# Varying an antibody Fv against head decoration protein

Our target is head decoration protein: MRQSSTQIIDSQVNILKYNQYFLPVNLKVAKTAATLNSNGVLQAGTIVDSTGKAVNDGTAFGIVYEDVDFNNSTGTENAAVLIFGFIDASKLPVAPSDTAKAALNMIKFL

We start from this Fv, its heavy chain (HC) and light chain (LC) each numbered sequentially: VH: QVQLVQSGAEVKKPGASVKVSCKASGYTFTSYLYHWVRQAPGQGLEWMGRILPKFNFQLYAPRLQDRVTMTRDTSTSTVYMELSSLRSEDTAVYYCARDEGEFFKFEGGMAYWGQGTTVTVSS VL: DVVMTQSPLSLPVTLGQPASISCKSSQSIDPEYFPLSLNWFQQRPGQSPRRLIYKASNRASGVPDRFSGSGSGTDFTLKISRVEAEDVGVYYCMQDLASPITFGQGTRLEIK

Backbone model:
């Protein structure tokens, strides 16, 4: 996936406070490891560990930038996961804990 | 000293593509943001997008995202902008510009500019 | 998009007199955790843009001290204390905090 697609996905929550300053990485996420919502989607704004499992503690690796649809997946999907940036905490589906914020040391929650 | 040297002028027909190069010299290339900005005759400046070569990470202006591609060649310290499906309104001078500091320093501002590349799209 | 609106668009000035250019943004660009991301550029006839001011008020290297910038929030000003002949050109403000990056329309400065 091009990490530079300029937020073309209009139906998803824009979690960036300052959208000129961020860095996502691609994380290969196994369907069996992902924490999916009722629609079969790893939701944008989910704090994840390095496997794509939703966490809210010191194992936090990054924040899912775009929804990842696993409904037709047979194995793994690439997830764009923010490791650096300025996040509007009010737009996250789950409020970040103090320990998750500390683990996400290149992310500033505003 | 920072220098950005762009490729020469281009004349294109509608429907063609153009690829403009911008060679960086005098410093370590990969950790700075490089912007592309164009200026139609007699008009103002329009930001087209930017690239961070170290991570091959681009951000495009929404108006152009379907037609613009920015790439880099780290071995030659060069960034490229390609604009496809050219129209007469794409006639402009195309500039590359580099931010003042490295990406993580937040010292933006398009501090250094190339000489510009004139692209003419004749109907 | 953040719209940057300059005034005046045309600025005839007598040599040696002061000049002032206004730039207004449609949204605040003075974010809580950043210095101002407001820049001013000069484009002399036939030349590439040249940065004059960054972070609203800091002069770029090699820019004469007759140029100064000020402002915050949505209202910004570029001042030239005494206009010289080489100051002829078009002046642009720019914000580089929000995507897309946007410029003002430009202010053409001319000597009367």
């Amino acid at each position: 996936m091009r990490q530079s697609s300029t937020q073309i996905i209009d139906s998803q929550v824009n979690i960036l406070k300052y959208n000129q300053y961020f860095l996502p990485v691609n994380l290969k996420v196994a369907k069996t490891a992902a924490t999916l919502n009722s629609n079969g989607v790893l939701q944008a704004g989910t704090i994840v560990d390095s496997t794509g499992k939703a966490v809210n503690d010191g194992t936090a690796f990054g924040i899912v930038y775009e929804d990842v649809d696993f409904n037709n997946s047979t194995g793994t999907e690439n997830a764009a996961v923010l490791i650096f940036g300025f996040i509007d905490a009010s737009k996250l589906p789950v409020a970040p804990s103090d320990t998750a914020k500390a683990a996400l040391n290149m992310i500033k929650f505003l | 000293q920072v220098q950005l040297v762009q490729s020469g002028a281009e004349v294109k027909k509608p429907g063609a593509s153009v690829k403009v190069s911008c060679k960086a010299s005098g410093y370590t290339f990969t950790s700075y943001l490089y912007h592309w900005v164009r200026q139609a005759p007699g008009q103002g400046l329009e930001w087209m997008g930017r690239i961070l070569p170290k991570f091959n990470f681009q951000l495009y202006a929404p108006r152009l995202q379907d037609r613009v591609t920015m790439t880099r060649d780290t071995s030659t310290s060069t960034v490229y902008m390609e604009l496809s499906s050219l129209r007469s309104e794409d006639t402009a001078v195309y500039y590359c510009a580099r931010d003042e500091g490295e990406f993580f320093k937040f010292e933006g501002g398009m501090a250094y500019w190339g000489q510009g590349t004139t692209v003419t799209v004749s109907s | 998009d953040v719209v940057m609106t300059q005034s005046p668009l045309s600025l005839p000035v007598t040599l040696g007199q002061p000049a002032s250019i206004s730039c207004k943004s449609s949204q605040s660009i003075d974010p809580e955790y950043f210095p101002l991301s407001l820049n001013w550029f000069q484009q002399r006839p036939g030349q590439s843009p040249r940065r004059l001011i960054y972070k609203a008020s800091n002069r770029a290297s090699g820019v004469p001290d007759r140029f100064s910038g000020s402002g915050s929030g949505t209202d910004f000003t570029l001042k030239i204390s005494r206009v010289e002949a080489e100051d002829v050109g078009v002046y642009y403000c720019m914000q580089d905090l929000a995507s897309p990056i946007t410029f003002g329309q430009g202010t053409r400065l001319e000597i009367k």

Every structure and binding outcome here comes from computation, and none has been measured.

## The loops facing target Leu23 and Phe84

Our first variant pairs HC F55Y with LC F34L, and its predicted affinity exceeds that of the start. In CDR-H2, Tyr55 rests on target Leu23, just as phenylalanine does. In CDR-L1, the smaller Leu34 still reaches target Tyr18, Tyr21 and Phe86. Nearby, LC Tyr33 picks up target Lys108, while HC Phe103 lets go of target Tyr21. Leucine may fit more easily among those rings, but we can't separate the two swaps. Both go into our baseline, the best design so far.

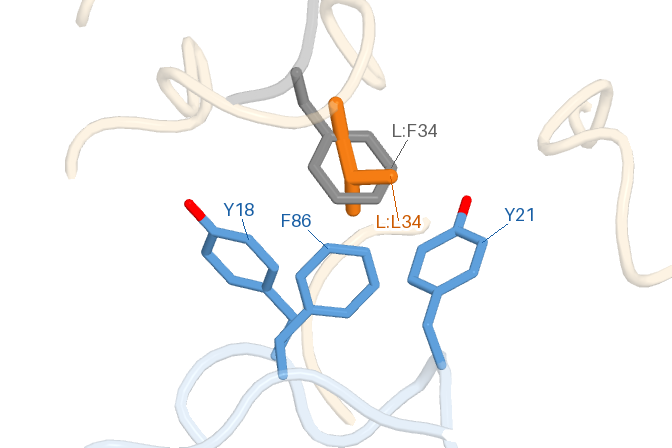
LC F34L is shown with the old side chain in gray, the new one in orange, and target Tyr18, Tyr21 and Phe86 in blue. Here and below, any dashes link polar atoms that lie close in one sampled model; some don't hold up in repeat predictions, and the text doesn't count them.

Now take HC F57Y. Its modelled effect on binding is severely detrimental. Phe57, in CDR-H2, lies against target Phe22, Leu23 and Pro24, and with tyrosine there the Fv can't be placed reliably. The only difference is a hydroxyl, so I infer that this greasy patch has no room or no partner for it.

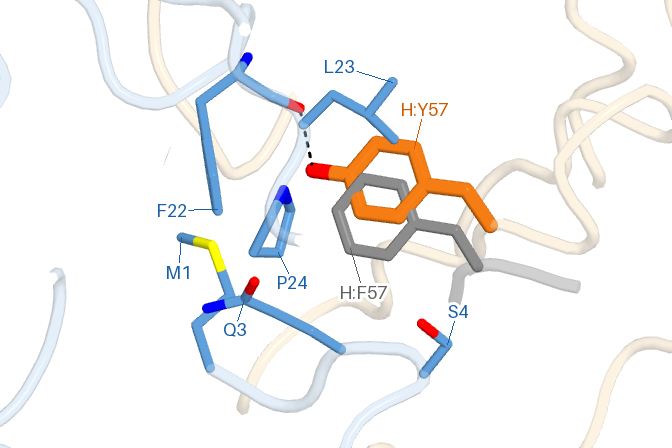
HC F57Y is shown near target Phe22, Leu23 and Pro24.

With HC F104E, in CDR-H3, affinity is estimated to be close to the baseline's. The ring touches target Leu23, Phe84 and Met106, whereas glutamate keeps only Leu23. The Fv shifts, and HC Arg50 trades its hydrogen bonds with target Gln20 for one to the backbone of target Asn19. That rearrangement may offset the lost packing. We keep Phe104.

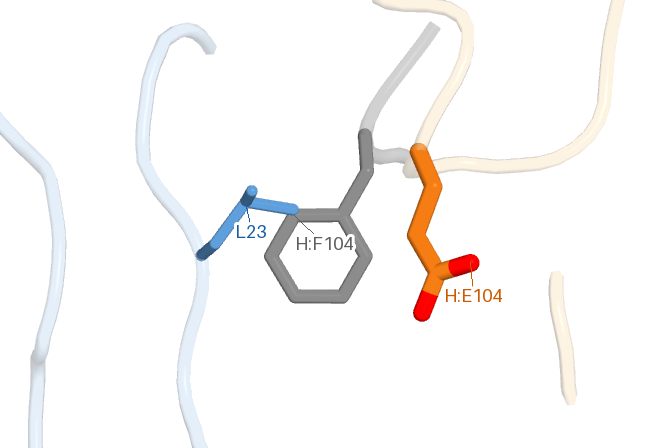
HC F104E appears beside target Leu23, with the old binder laid onto the new pose.

What about HC F57P? The expected effect on affinity: highly detrimental. Where the baseline has a ring on target Phe22, Leu23 and Pro24, this variant has no dependable binding geometry. Proline removes the aromatic surface and constrains the backbone, and either could be responsible.

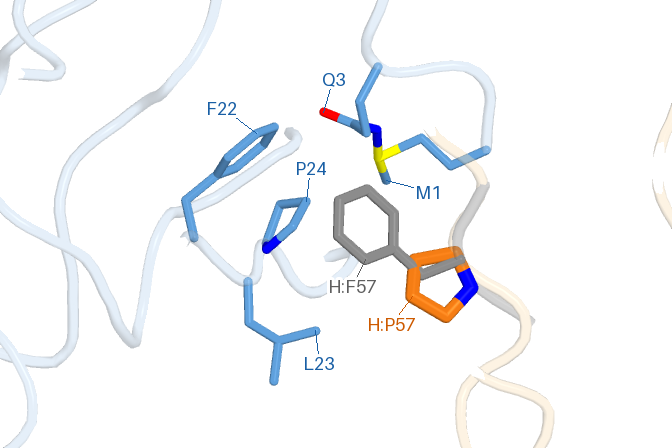
HC F57P is laid onto the earlier pose, near target Phe22, Leu23 and Pro24.

## Around target Gln20 and Tyr21

Next come HC R50N and HC N56I, both in CDR-H2. There is reason to expect that they make binding weaker. Arg50 hydrogen-bonds to both the backbone and the side chain of target Gln20, and the shorter asparagine keeps only the side-chain bond. Position 56 makes no lasting contact either way. The pose moves, with HC Phe103 losing target Phe84 and HC Phe104 losing target Met106. Arginine's reach may help seat the Fv, though Ile56 could also disturb the loop.

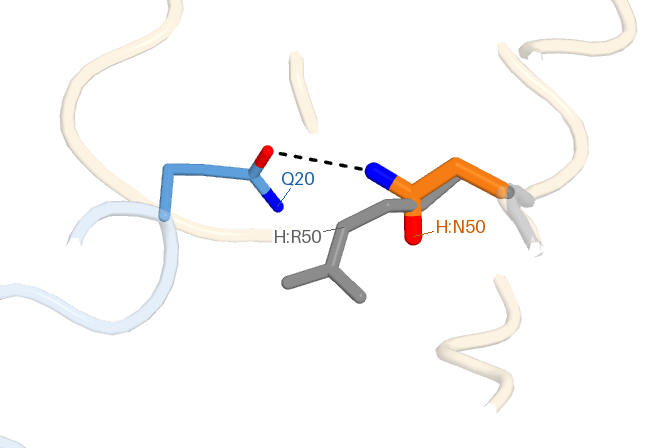
HC R50N faces target Gln20, with the old binder laid onto the new pose.

The variant with HC Y55F and HC F106V is predicted to be a far weaker binder than the baseline. Tyr55 ordinarily meets target Leu23, and Phe106, in CDR-H3, spans target Tyr21, Phe84 and Phe86. After the swaps, no convincing complex emerges. Since the starting design docks with Phe55, I suspect that valine is too short for that aromatic cluster, but it isn't tested alone.

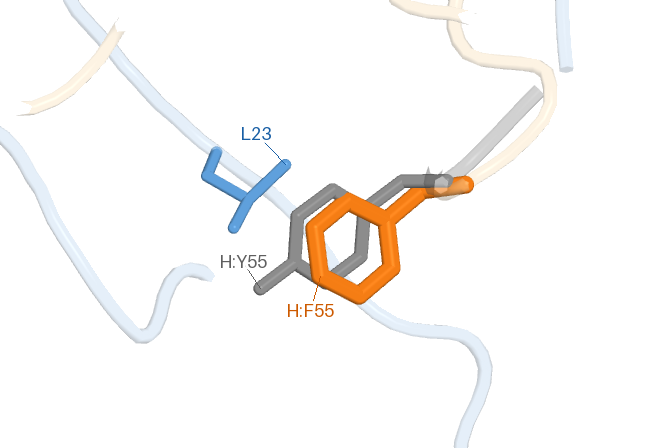
HC Y55F is laid onto the earlier pose, beside target Leu23.

Combine HC Q58I with LC D96K, and the computed affinity roughly equals the baseline's. HC position 58, previously without a steady partner, now hydrogen-bonds through its backbone to target Gln12. In CDR-L3, Asp96's backbone bond to target Tyr21 gives way to a bond from Lys96 to target Gln20. The Fv moves, and HC Arg50 loses its hold on that glutamine. Gains and losses seem to cancel, so the baseline stays.

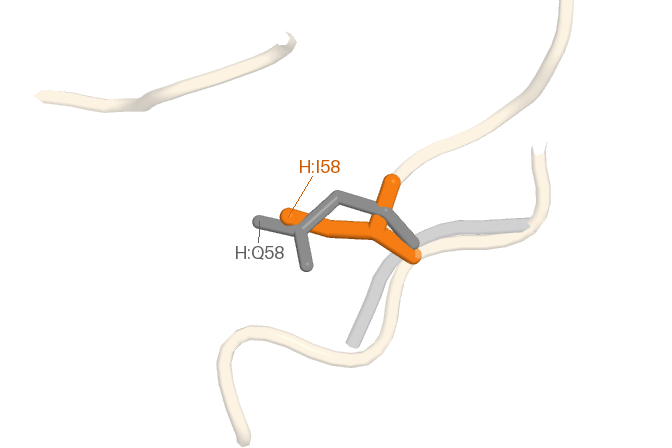
HC Q58I is shown with the old binder laid onto the new pose and no target residue near enough to draw.

Now consider HC Y55E with LC D96P. Their predicted effect on binding is strongly detrimental. The original residues contact target Leu23 and Tyr21, respectively, and the variant gives us no trustworthy pose to compare. Glutamate would put a charge beside a hydrophobic leucine, while proline could distort the backbone that bonds to Tyr21. Either might do the damage.

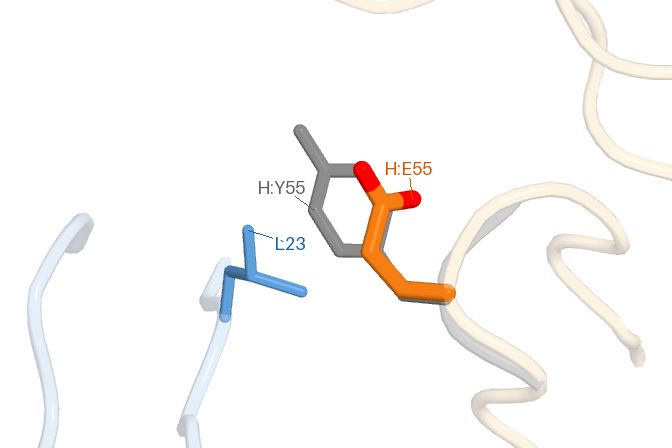
HC Y55E is laid onto the earlier pose, next to target Leu23.

## The aromatic surface around target Tyr18 and Phe86

For HC F103M with LC Y33T, estimated affinity is about level with the baseline. Methionine takes over the ring's contact with target Phe84. LC Tyr33 covers target Phe86, Lys108 and Leu110; threonine keeps only Leu110, but adds a hydrogen bond to target Tyr18. That bond may compensate for the smaller surface. Neither swap is carried forward.

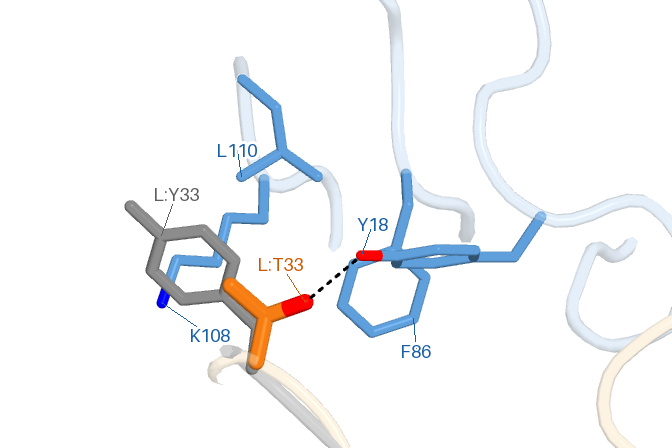
LC Y33T is shown with target Tyr18, Phe86, Lys108 and Leu110.

Then we have HC F106L with LC P31D. Predicted effect on affinity: highly beneficial. Leu106 keeps the ring's partners, target Tyr21, Phe84 and Phe86, so this position appears to need hydrophobic reach more than aromaticity, and leucine reaches further than valine. In CDR-L1, Asp31 leans on target Tyr18 as proline does, and also hydrogen-bonds to it. LC Tyr33 joins in on that same target ring, although LC Leu34 and Leu97 lose some contacts. A better grip on Tyr18 may contribute, but the credit belongs to the pair, and both enter the baseline.

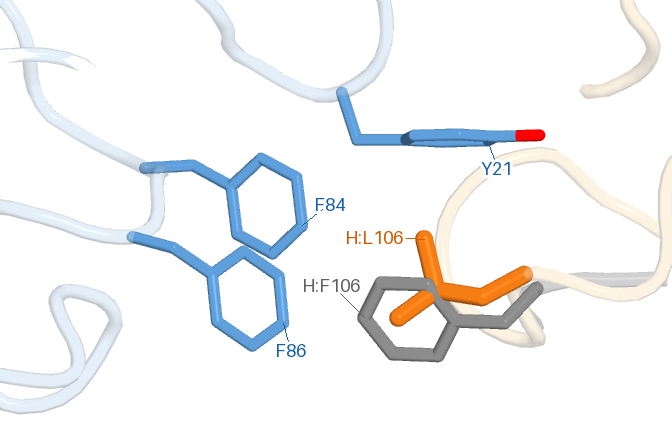
HC F106L sits among target Tyr21, Phe84 and Phe86.

## The target loop from Lys17 to Phe22

Let's try HC L59K with LC I101P. We have reason to expect weaker binding. Leu59, in CDR-H2, lies against target Gln20 and Phe22, and lysine exchanges that packing for a hydrogen bond to the backbone of target Asn19. Ile101, in CDR-L3, also touches target Gln20, while proline has no steady contact. New hydrogen bonds form nearby, but apparently they don't replace the nonpolar cover on this loop.

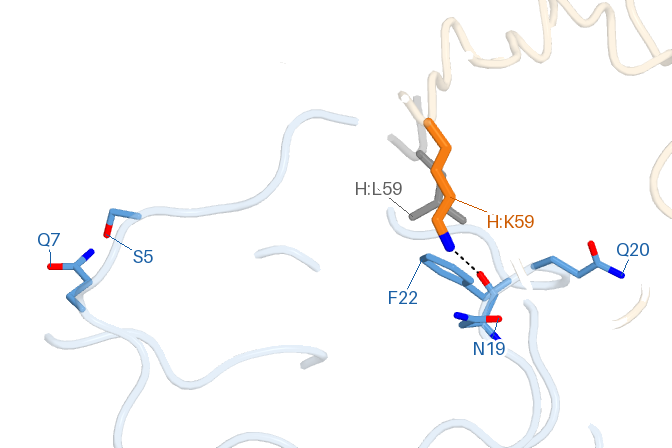
HC L59K is shown near target Asn19, Gln20 and Phe22.

The LC Y33S and LC S99T variant is modelled as a weaker binder than the baseline. Ser33 hydrogen-bonds to target Tyr18 but gives up tyrosine's packing across target Tyr18, Phe86, Lys108 and Leu110. Thr99 keeps serine's backbone bond to target Asn19 and adds bonds to Asn19 and Gln20, while no longer packing against Gln20. The missing ring is a plausible cost. Remember, though, that Thr33 is tolerated in another pairing, perhaps because it still touches target Leu110.

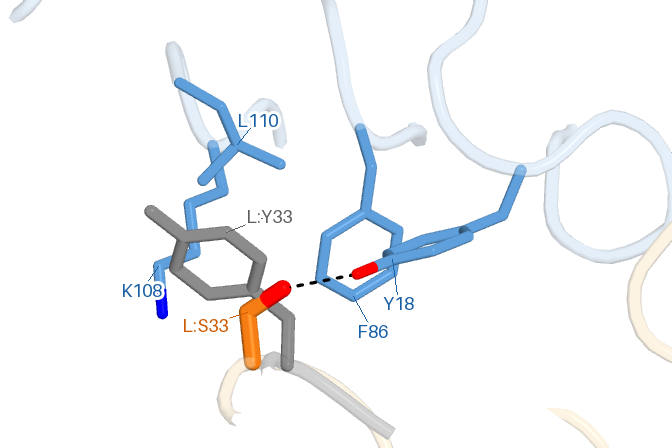
LC Y33S is shown with target Tyr18, Phe86, Lys108 and Leu110.

Here is a single swap in CDR-L1, LC S37M. The predicted affinity it confers exceeds the baseline's. Serine has no stable contact with the target, whereas the long, flexible methionine reaches target Tyr21. LC Tyr33 also gains a backbone hydrogen bond to target Tyr18, and LC Leu34 regains target Phe86. Methionine probably fills unused space and helps settle the loop. Met37 joins the baseline.

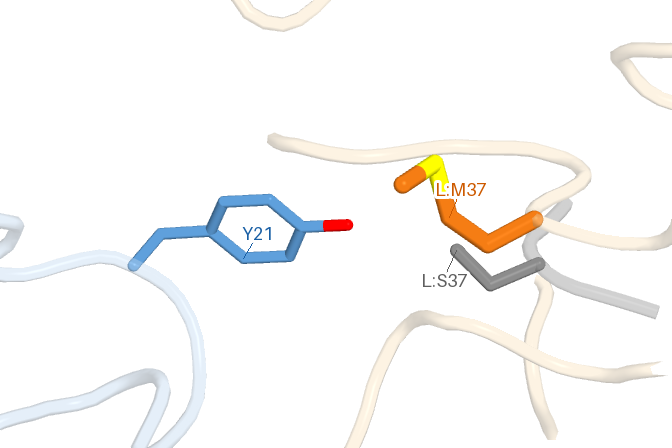
LC S37M is shown beside target Tyr21.

Now put HC L106M together with LC L34F. The computed effect on binding is about neutral. Met106 keeps target Tyr21 and Phe86 but loses Phe84, while Phe34 meets the same target rings as leucine, Tyr18, Tyr21 and Phe86. LC Asp31 loses a salt bridge to target Lys17, and LC Tyr33 its backbone bond to target Tyr18. The contacts don't explain why these losses cost so little. We keep both leucines.

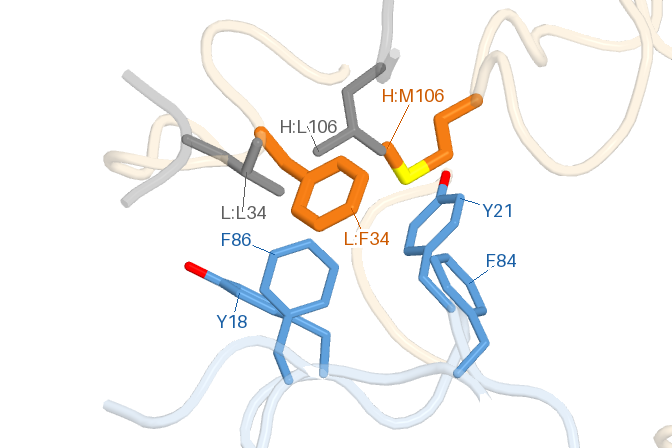
LC L34F and HC L106M appear with target Tyr18, Tyr21, Phe84 and Phe86.

## The target strand from Leu23 to Val25

With HC Y55D and LC D96E, affinity is estimated to be lower than the baseline's. Tyr55 by now covers target Leu23 and Val25, and aspartate reaches only Leu23. Glu96 preserves the backbone bond to target Tyr21. That makes the short, charged residue on a hydrophobic strand the likelier cause, though the swaps come together.

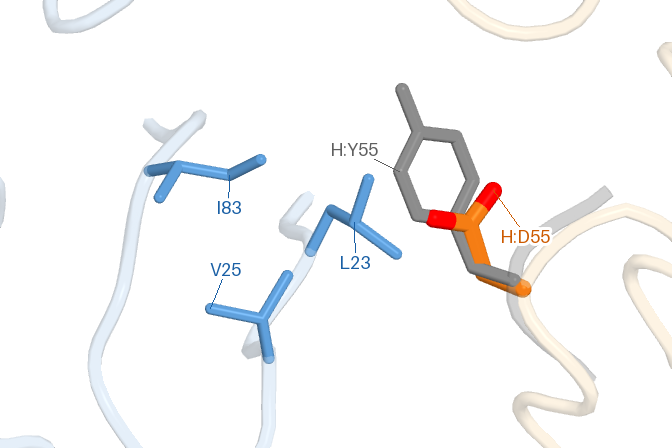
HC Y55D is shown with target Leu23, Val25 and Ile83.

Take HC Y55I with HC F57Y. Expected effect on affinity: severely detrimental. Ile55 holds target Leu23 but loses Val25, and Tyr57 holds target Phe22 and Pro24 but loses Leu23. HC Leu59 also comes away from target Phe22. Since F57Y alone fares very badly on an earlier baseline, it probably accounts for much of this.

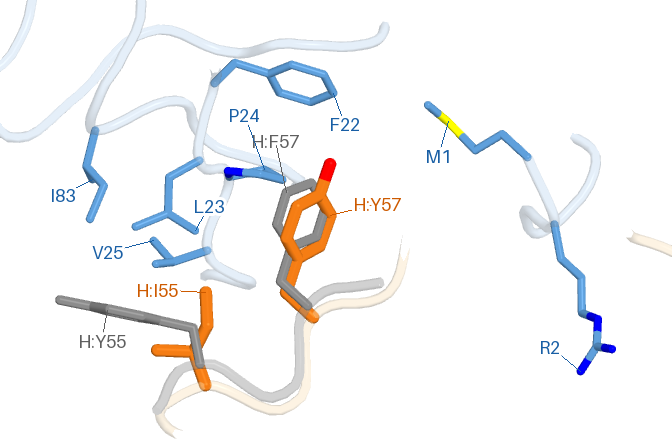
HC F57Y and HC Y55I lie along target Phe22, Leu23, Pro24 and Val25.

## The whole interface

Our best design therefore carries HC F55Y and F106L, with LC P31D, F34L and S37M. It is predicted to bind far better than the start, and its interface is modelled with confidence.

Here is its sequence: VH: QVQLVQSGAEVKKPGASVKVSCKASGYTFTSYLYHWVRQAPGQGLEWMGRILPKYNFQLYAPRLQDRVTMTRDTSTSTVYMELSSLRSEDTAVYYCARDEGEFFKLEGGMAYWGQGTTVTVSS VL: DVVMTQSPLSLPVTLGQPASISCKSSQSIDDEYLPLMLNWFQQRPGQSPRRLIYKASNRASGVPDRFSGSGSGTDFTLKISRVEAEDVGVYYCMQDLASPITFGQGTRLEIK

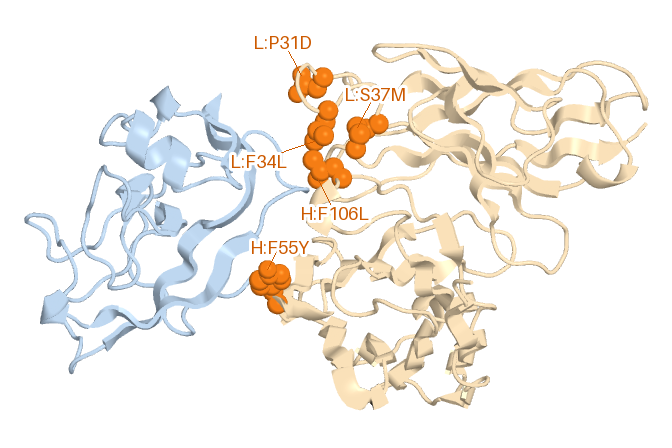
The whole final complex shows the target in pale blue, the binder in pale orange, and side chains that differ from the start as orange spheres.

So what does this target want? Along its Phe22 to Val25 stretch, the predictions favor aromatic cover, most clearly phenylalanine at HC 57, with tyrosine at HC 55. Around target Tyr21, Phe84 and Phe86, they favor hydrophobic side chains with enough reach, such as leucine at HC 106 and LC 34 and methionine at LC 37. HC Phe103 and Phe104 add packing but seem more forgiving.

On the target's Lys17 to Gln20 loop, they favor polar partners backed by packing. That means LC Asp31 and Tyr33 around target Tyr18, and HC Arg50 bonding to target Gln20, with HC Leu59 and LC Ile101 alongside.

The firmest warning is against tyrosine or proline at HC 57. More tentatively, because the evidence comes from paired swaps, the predictions disfavor acids at HC 55, valine at HC 106, asparagine at HC 50, serine at LC 33 and proline at LC 96 or 101. Throughout, they favor hydrogen bonds that come on top of hydrophobic packing over those that replace it.